Designing a minibinder against an HPt domain protein

The target is an HPt domain-containing protein from Paracoccaceae, and the sequence used may be just one domain of it.

Target sequence: MNVMQHSDIIARKIAEIRPRFLAELSVRLDRFDVLRDQIDTVADPGPLLDELMQGAHRNSGLAATLGFHELGQLSHRAELAIRDHRATARPRPTSDLLDLIDDLLGEMALILQD

The site is a mostly helical surface where acidic side chains lie beside a small nonpolar patch. The binder has 78 residues.

Starting binder: MPELSPEERKRWRKFARGMMRELRQFGADLNEEQAAELRRRMRAFLQENRGNPPEITEAEIKRIASEIAAEVRSESNQ

Structure prediction before any mutation:
């Protein structure tokens, strides 16, 4: 019977989780790009923004654990900014909000290119 | 990724996303060997410019991605 050290157990769990997180991140980025493009053309982007917010929340769950600290920070900032926007009467996001969403999508892409 | 300044990372975010969007656009038109070569060249470009990331607009990202894709296609004449 092999005795596993605590550091080996943690490393093995990260090795199991990381590929799954990245595969999910890749699928999510494809969806996010579709949502982002649709925001420019639809009359009411609210539901599209809600879906982006939900997906950004999902990014945050394991980002820090896997060492993706910029992703975690951008995902959290985007989630809060979308929530705050949706609390206003304005249907169209500001250029600042769109820039933040684009930064998030870019960070997702940067991680996946590695 | 090696440590990048906040400004360098922001520029590389735009580049990486633009390249992935172009890859998705060209994915149906490339065979597996061509797609692998495109990804390899995209990664090589990032590595070669890591210490001095370029100022990149969306138009420049599309131009770079299109040029690399065209080179891959021309080199795969069968």
């Amino acid at each position: 019977m092999n005795v596993m050290q605590h550091s080996d157990i943690i490393a093995r769990k990260i090795a199991e989780i990381r590929p799954r997180f990245l595969a999910e991140l890749s699928v999510r980025l494809d969806r996010f790009d579709v949502l982002r493009d649709q925001i420019d053309t639809v009359a009411d982007p609210g539901p599209l923004l809600d879906e982006l917010m939900q997906g950004a929340h999902r990014n945050s769950g394991l980002a820090a654990t896997l060492g993706f600290h910029e992703l975690g920070q951008l995902s959290h900032r985007a989630e809060l900014a979308i929530r705050d926007h949706r609390a206003t009467a304005r249907p169209r996001p500001t250029s600042d909000l769109l820039d933040l969403i684009d930064d998030l999508l870019g960070e997702m892409a940067l991680i996946l290119q590695d | 990724m090696p440590e990048l300044s906040p400004e360098e990372r922001k520029r590389w975010r735009k580049f990486a996303r633009g390249m992935m969007r172009e890859l998705r656009q060209f994915g149906a038109d490339l065979n597996e060997e061509q797609a692998a070569e495109l990804r390899r060249r995209m990664r090589a470009f990032l590595q070669e410019n890591r210490g001095n990331p370029p100022e990149i607009t969306e138009a420049e990202i599309k131009r770079i991605a299109s040029e690399i894709a065209a080179e891959v296609r021309s080199e795969s004449n069968q």

At the outset, the binder's first helix forms salt bridges from Arg9, Lys10, Arg13, Arg17, Arg21 and Arg24 to a spread of target acids: Asp30, Asp33, Asp37, Glu70, Asp102, Asp103 and Glu107. Binder Ala16 and Met20 rest on the patch around target Ala109, and Leu46, in the binder's second helix, meets target Gln113.

Every structure and outcome here reflects a computer prediction of the interface, not a laboratory measurement. Each trial changes the template, meaning the best binder so far, and is compared with it.

1. What happens on changing tryptophan 12 to tyrosine, methionine 20 to leucine and leucine 23 to valine, all in the first helix? Result: The modelled interaction gets much stronger, and this design becomes the template. Tyr12 settles against target Leu110, which tryptophan only grazed. Leu20 keeps methionine's contact with target Ala109 but gives up Leu29, Leu112 and Gln113, while position 23 makes no lasting contact in either form. Binder Arg21 also gains packing against target Asp33. The smaller side chains may let the helix seat better, though no single change can be credited.

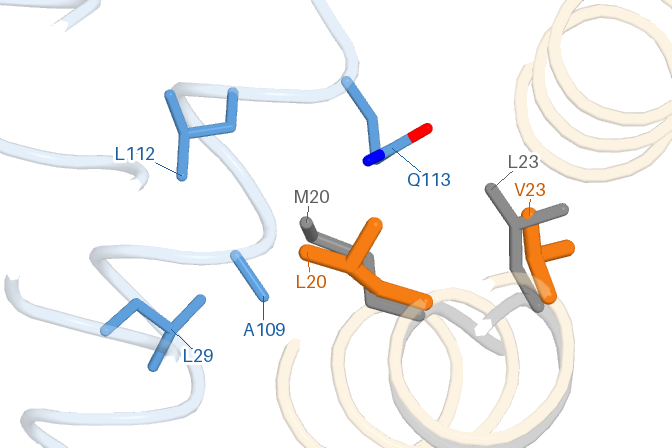
Methionine 20 to leucine and leucine 23 to valine, with old side chains gray, new ones orange, and target Leu29, Ala109, Leu112 and Gln113 blue. Here and below, any dashes link polar atoms that lie close in one sampled model; the text counts only contacts that most of the models share.

2. What follows from changing arginine 17 to glutamine and arginine 50 to tyrosine? Result: The variant underperforms the template by a wide margin in silico. In the template, Arg17 pairs with target Asp33 and Asp102 and lies over Leu105 and Gly106, while Arg50, in the binder's second helix, pairs with target Asp114. The variant cannot be placed reliably, so its contacts are unknown, but neutral side chains cannot form those salt bridges.

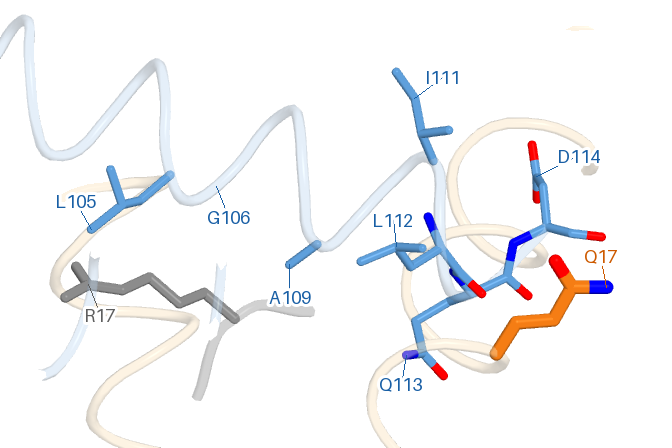
Arginine 17 to glutamine, overlaid on the template's pose, with target residues including Leu105, Gly106 and Ala109.

3. How does the design fare with arginine 9 to threonine and arginine 21 to lysine? Result: The modelled interaction becomes far weaker. Arg9 paired with target Glu107 and leaned on Glu70 and Leu110, whereas Thr9 holds no steady contact. Lys21 keeps the bridge to target Asp37 but loses Asp33. Elsewhere, binder Lys10 gains a bridge to target Asp99, and binder Arg17 slips off target Gly106. Reach and shape may therefore matter as well as charge.

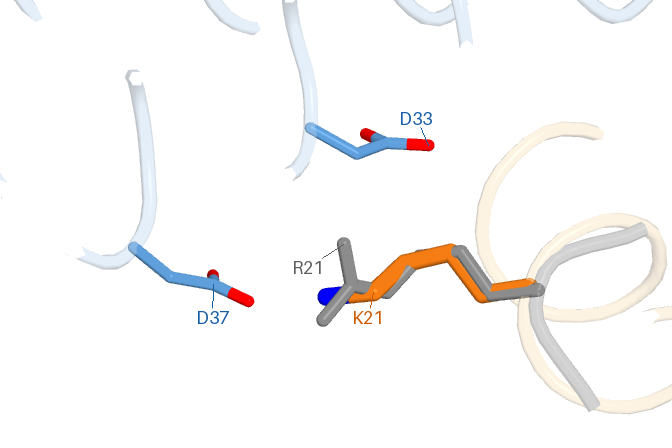
Arginine 21 to lysine, with target Asp33 and Asp37.

4. What about arginine 9 to tyrosine, lysine 10 to arginine and arginine 43 to lysine? Result: In silico, this design greatly underperforms the template. Tyrosine removes the charge that paired with target Glu107. The other changes keep their charge but reshape side chains in use: Lys10 bridged to target Asp103, and Arg43, in the second helix, hydrogen bonded to the backbone of target Gln113. No dependable arrangement emerges to show which contacts survive.

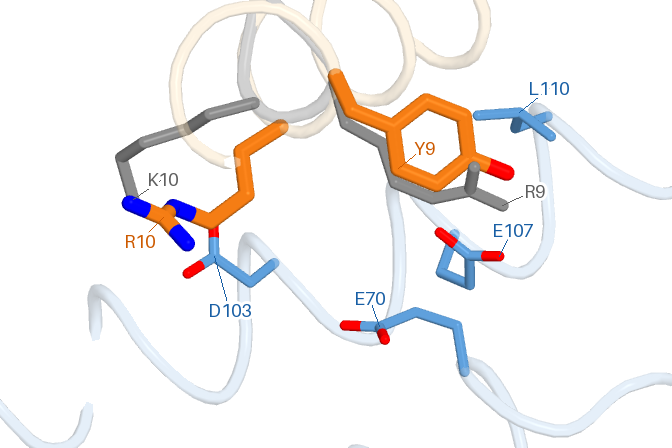
Arginine 9 to tyrosine and lysine 10 to arginine, overlaid on the template's pose, with target Glu70, Asp103, Glu107 and Leu110.

5. What is the effect of arginine 21 to asparagine with arginine 43 to lysine? Result: The modelled interaction weakens sharply. Asparagine is short and neutral, an unlikely substitute for an arginine spanning target Asp33 and Asp37. Lysine may also fail to reproduce the hydrogen bond from Arg43 to target Gln113. Both points are inferences, as the variant's placement is uncertain.

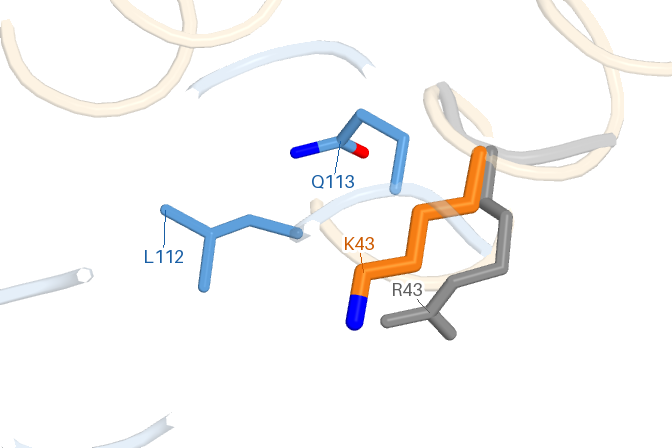
Arginine 43 to lysine, overlaid on the template's pose, with target Leu112 and Gln113.

6. What comes of arginine 9 to leucine, methionine 42 to tyrosine and leucine 46 to valine? Result: The template far outperforms this variant in silico. Leu9 loses arginine's hold on target Glu70, Glu107 and Leu110. In the second helix, Tyr42 just brushes target Gln113, where methionine had no steady contact, and the shorter Val46 nearly lets go of that residue. Binder Arg13 and Arg17 also lose packing on target Glu107 and Gly106 respectively, suggesting that the loosening spreads.

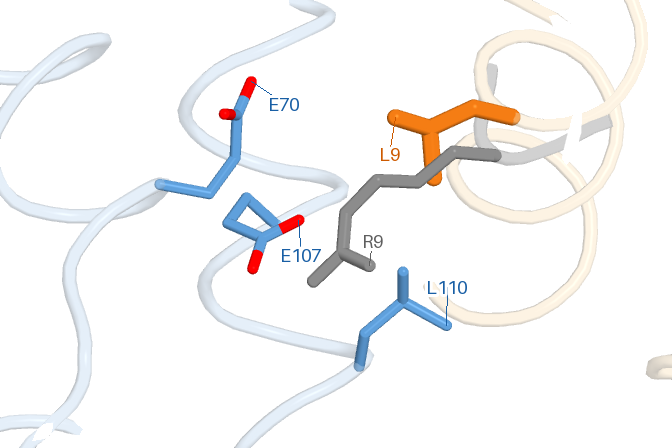
Arginine 9 to leucine, with target Glu70, Glu107 and Leu110.

7. How do arginine 13 to methionine, leucine 20 to glutamate and arginine 21 to glutamine play out? Result: The modelled interaction is much weaker. The changes remove the charges that paired Arg13 with target Glu70 and Glu107, and Arg21 with target Asp33 and Asp37. They also put an acid where leucine met target Ala109. No trustworthy pose is found, but such a shift toward negative charge plausibly suits this acidic surface poorly.

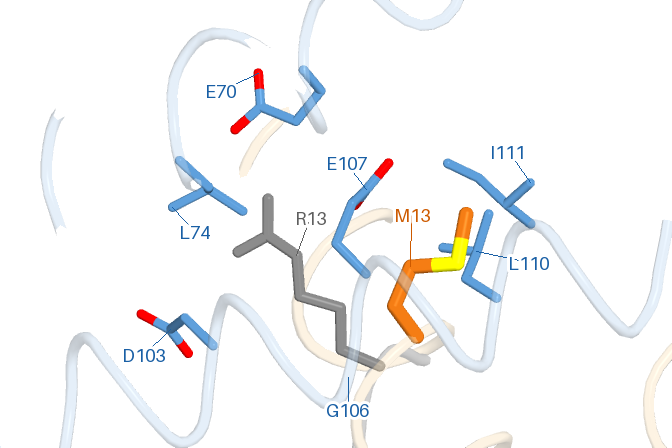
Arginine 13 to methionine, overlaid on the template's pose, with target residues including Glu70, Asp103 and Glu107.

8. What happens with leucine 20 to alanine and leucine 46 to aspartate? Result: This pair underperforms heavily in silico. The leucines rested on target Ala109 and Gln113 respectively. Ala20 only skims target Leu29, Ala109 and Gln113, and Asp46 hardly reaches Gln113. Binder Arg9 also loses packing on target Glu70, as does binder Arg17 on target Gly106. Reduced nonpolar bulk and the added negative charge could each contribute.

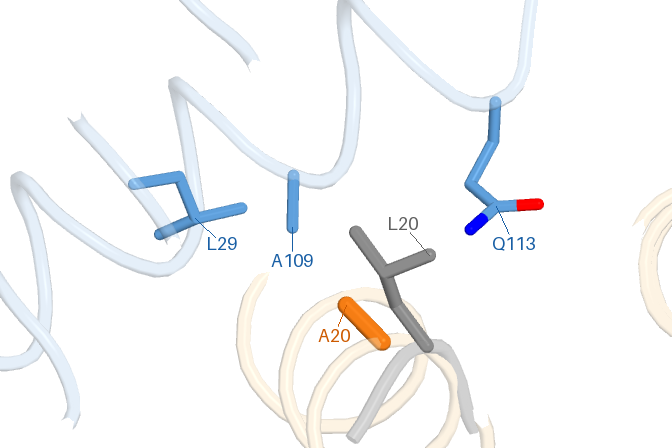
Leucine 20 to alanine, with target Leu29, Ala109 and Gln113.

9. What follows from tyrosine 12 to phenylalanine, arginine 43 to tyrosine and glutamine 47 to isoleucine? Result: A far weaker interaction is modelled. Phe12 still lies against target Leu110, but Tyr43 loses the backbone hydrogen bond to target Gln113, and Ile47 loses glutamine's faint touch there. Binder Arg17, Arg21 and Arg24 shed some packing too. Since the ring contact persists, the second-helix changes seem the likelier cause.

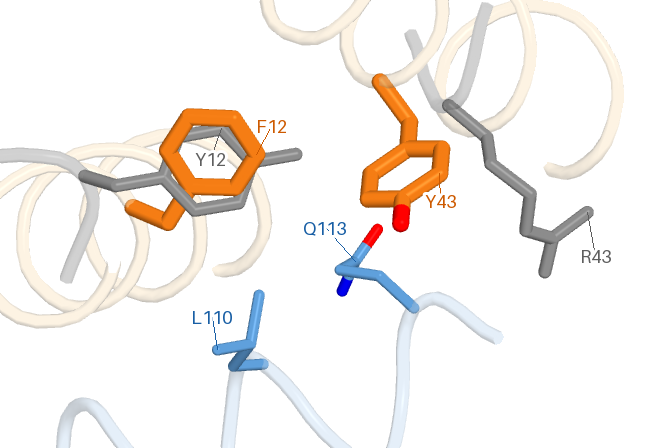
Arginine 43 to tyrosine and tyrosine 12 to phenylalanine, with the old binder overlaid on the new pose beside target Leu110 and Gln113.

10. How does the design respond to leucine 20 to valine and leucine 46 to phenylalanine? Result: The modelled interaction is essentially unchanged, so the template stays. Val20 keeps target Ala109 and adds Leu29 and Gln113, while Phe46 keeps target Gln113 and adds Leu110. Binder Ala16 also reaches target Gln113. These positions appear to accept other nonpolar shapes, at least in combination, but extra contacts need not bring a gain.

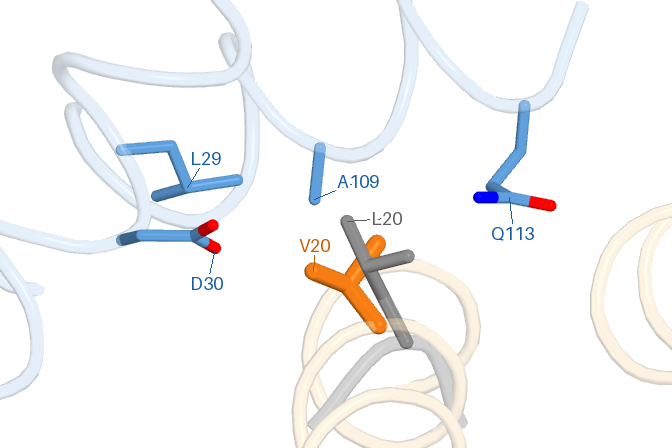
Leucine 20 to valine, with target Leu29, Asp30, Ala109 and Gln113.

11. What about arginine 9 to phenylalanine and arginine 13 to tyrosine? Result: The variant falls far short of the template in silico. Both arginines paired with target Glu107, and Arg13 also bridged to target Glu70. Aromatic rings offer packing surface but no positive charge, which may be why the prediction settles on no clear pose.

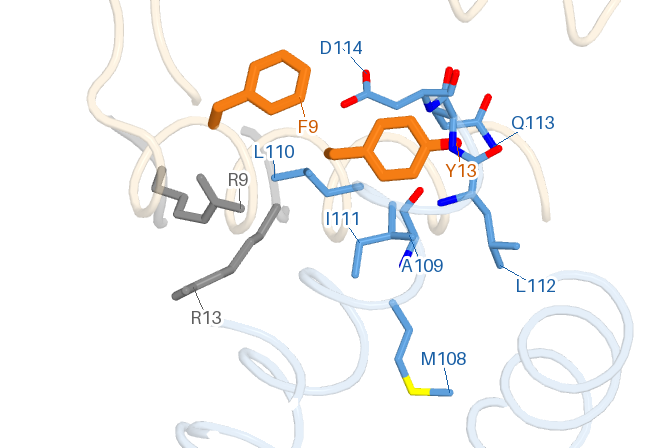
Arginine 13 to tyrosine and arginine 9 to phenylalanine, overlaid on the template's pose, with target Met108 through Asp114.

12. What happens on changing arginines 13, 17 and 24 to glutamine? Result: The modelled interaction gets much weaker. Arg13 bridged to target Glu70 and Glu107, Arg17 to target Asp33 and Asp102, and Arg24 to target Asp30 and Asp33. Glutamine can hydrogen bond but is uncharged, so polarity alone seems insufficient here. The variant's position is too uncertain to assign new contacts.

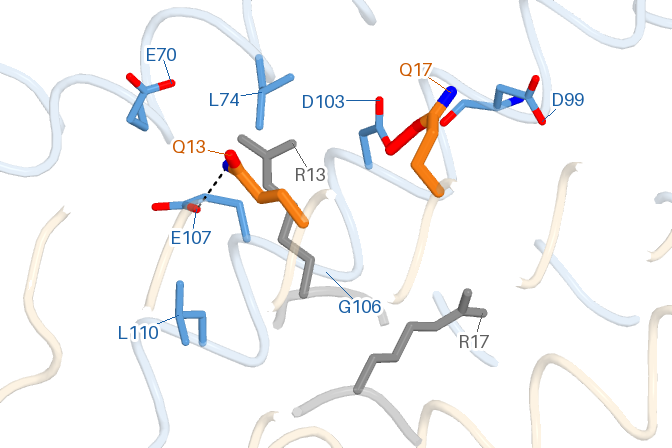
Arginines 13 and 17 to glutamine, with target residues including Glu70, Asp103, Gly106 and Glu107.

13. What is the effect of arginine 17 to methionine, leucine 20 to threonine and arginine 50 to tyrosine? Result: This combination underperforms greatly in silico. Methionine might mimic arginine's packing over target Leu105 and Gly106, but cannot bridge to Asp33 or Asp102. Tyr50 likewise forfeits the bridge to target Asp114, and Thr20 brings a polar group to the position facing target Ala109. With no reliable pose, these explanations remain tentative.

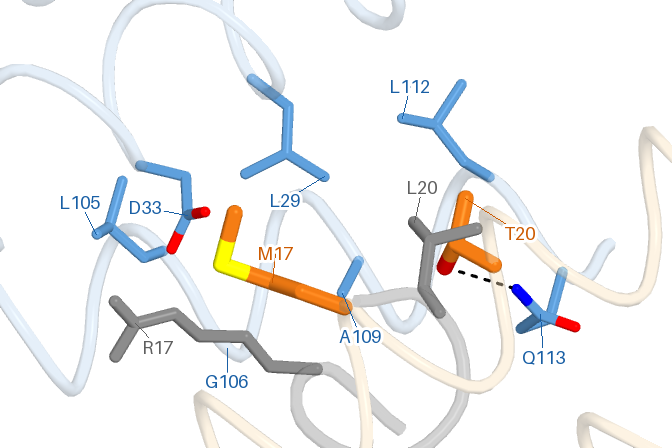
Arginine 17 to methionine and leucine 20 to threonine, with target residues including Leu29, Asp33, Leu105 and Ala109.

14. How do arginine 17 to glutamine, leucine 20 to isoleucine and arginine 50 to valine fare together? Result: The modelled interaction is far weaker than the template's. Isoleucine keeps the position facing target Ala109 nonpolar, but the charges that positions 17 and 50 offered to target Asp33, Asp102 and Asp114 are gone, and the binder finds no convincing placement. Trials 2 and 13 removed the same arginines, which points to that shared loss without separating the two.

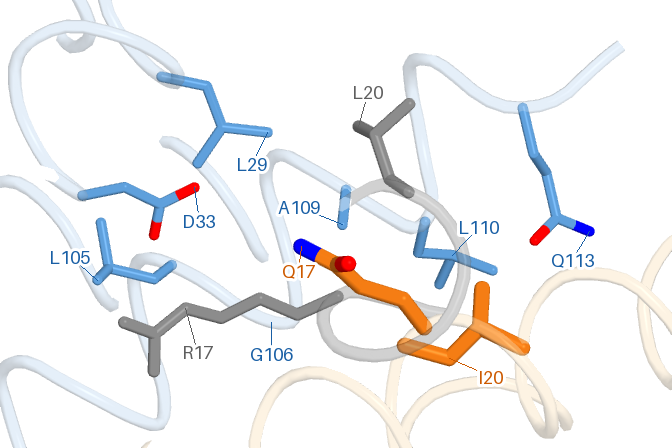
Arginine 17 to glutamine and leucine 20 to isoleucine, with target residues including Asp33, Leu105, Gly106 and Ala109.

15. What comes of glutamate 8 to glutamine and arginine 24 to lysine? Result: The variant outperforms the template in silico and takes its place. Position 8, in the first helix, has no steady target contact before or after. Lys24 keeps the bridge to target Asp30 but loses arginine's packing there and its bridge to Asp33, while binder Lys10 gains a bridge to target Asp99. The contacts alone do not explain the gain. Removing a negative charge may help against an acidic target, but neither change is tested alone.

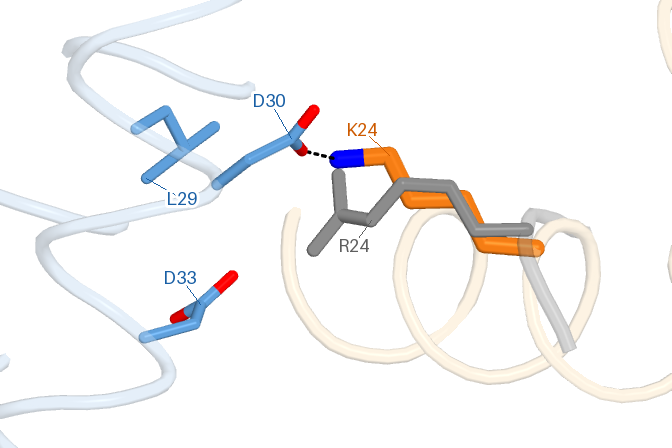
Arginine 24 to lysine, with target Leu29, Asp30 and Asp33.

16. What happens with arginine 17 to histidine and glutamine 47 to glutamate? Result: The modelled interaction gets weaker. His17 preserves the packing over target Leu105, Gly106 and Ala109, but a hydrogen bond to Asp33 replaces the salt bridges to Asp33 and Asp102. Glu47 loses a glancing contact with target Gln113, and binder Ala16 comes off target Ala109. Histidine, shorter and mostly neutral, seems to do only part of arginine's job, though the new acid may share the blame.

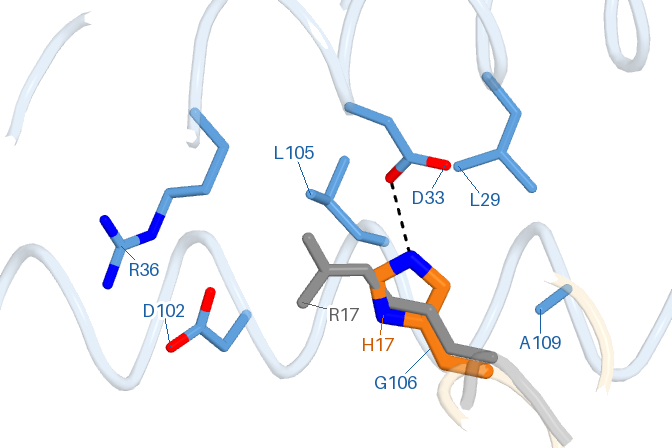
Arginine 17 to histidine, with target residues including Asp33, Asp102, Leu105 and Gly106.

17. What follows from glutamate 3 to proline, arginine 39 to lysine and glutamine 47 to glutamate? Result: In silico, the design underperforms the template. Position 3, in a loop, and position 39, in the second helix, make no lasting target contact in either form. Glu47, in place of a glutamine that grazed target Gln113, sits near target Asp114, where like charges may repel. Binder Arg13 gains packing on target Leu110, while binder Ala16 loses it on target Ala109.

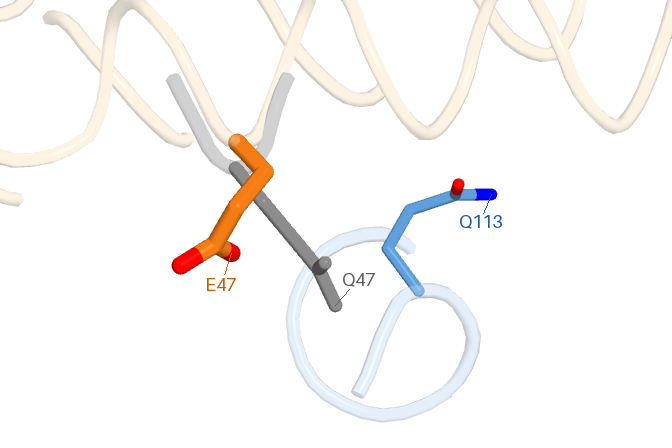
Glutamine 47 to glutamate, with target Gln113.

18. How does the design fare with arginine 43 to alanine and glutamine 47 to glutamate? Result: The modelled interaction weakens. Arg43 hydrogen bonded to the backbone of target Gln113 and Asp114, which alanine's methyl group cannot do. Glu47 drops the light contact with target Gln113, and binder Arg21 loses its bridge to target Asp33. The missing hydrogen bonds are a plausible cause, although every variant carrying Glu47 underperforms in silico.

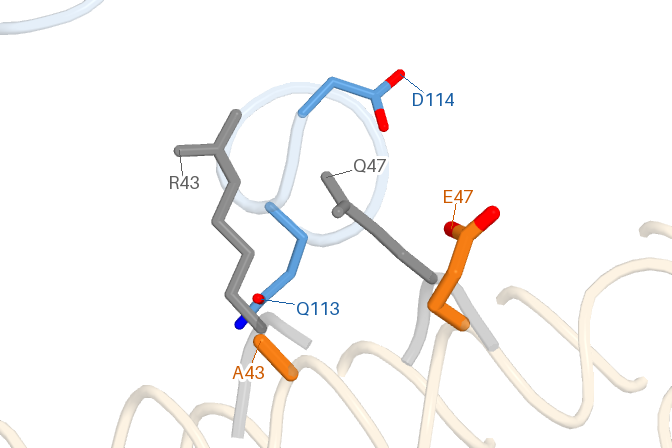
Arginine 43 to alanine and glutamine 47 to glutamate, with target Gln113 and Asp114.

The best design overall comes from trial 15. It carries Tyr12, Leu20 and Val23 from trial 1, plus Gln8 and Lys24. It far outperforms the starting binder in silico, and its interface is predicted with confidence.

Final binder: MPELSPEQRKRYRKFARGMLREVKQFGADLNEEQAAELRRRMRAFLQENRGNPPEITEAEIKRIASEIAAEVRSESNQ

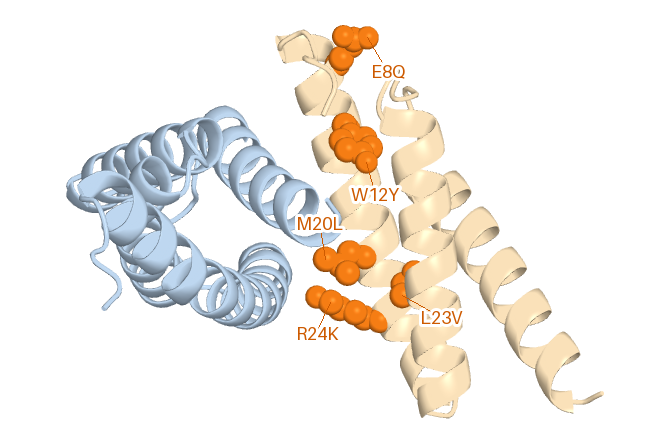
The whole final complex, with the target pale blue, the binder pale orange and side chains that differ from the start as orange spheres.

What does this target want from a binder? The predictions favor a first helix lined with long, positive side chains. Arg9 and Arg13 serve the region of target Glu70 and Glu107, Arg17 spans target Asp33 and Asp102, and Arg21 spans target Asp33 and Asp37. Lysine fits at binder position 10, facing target Asp99 and Asp103, and at position 24, facing target Asp30.

Beside these charges, the predictions favor nonpolar packing: tyrosine at binder position 12 against target Leu110, Ala16 and a medium aliphatic side chain at 20 over target Ala109, and a sizeable hydrophobic one at 46 against target Gln113. Leucines at 20 and 46 do about as well as valine paired with phenylalanine. In the second helix, Arg43 is favored for reaching the target's terminal backbone, and Arg50 for pairing with target Asp114.

The predictions disfavor designs that replace the arginines at binder positions 9, 13, 17, 21, 43 or 50, shrink position 20 to alanine, or put acids at 20, 46 or 47. Because every trial combines changes, these preferences are inferred from patterns across variants, and none is established for a single position alone.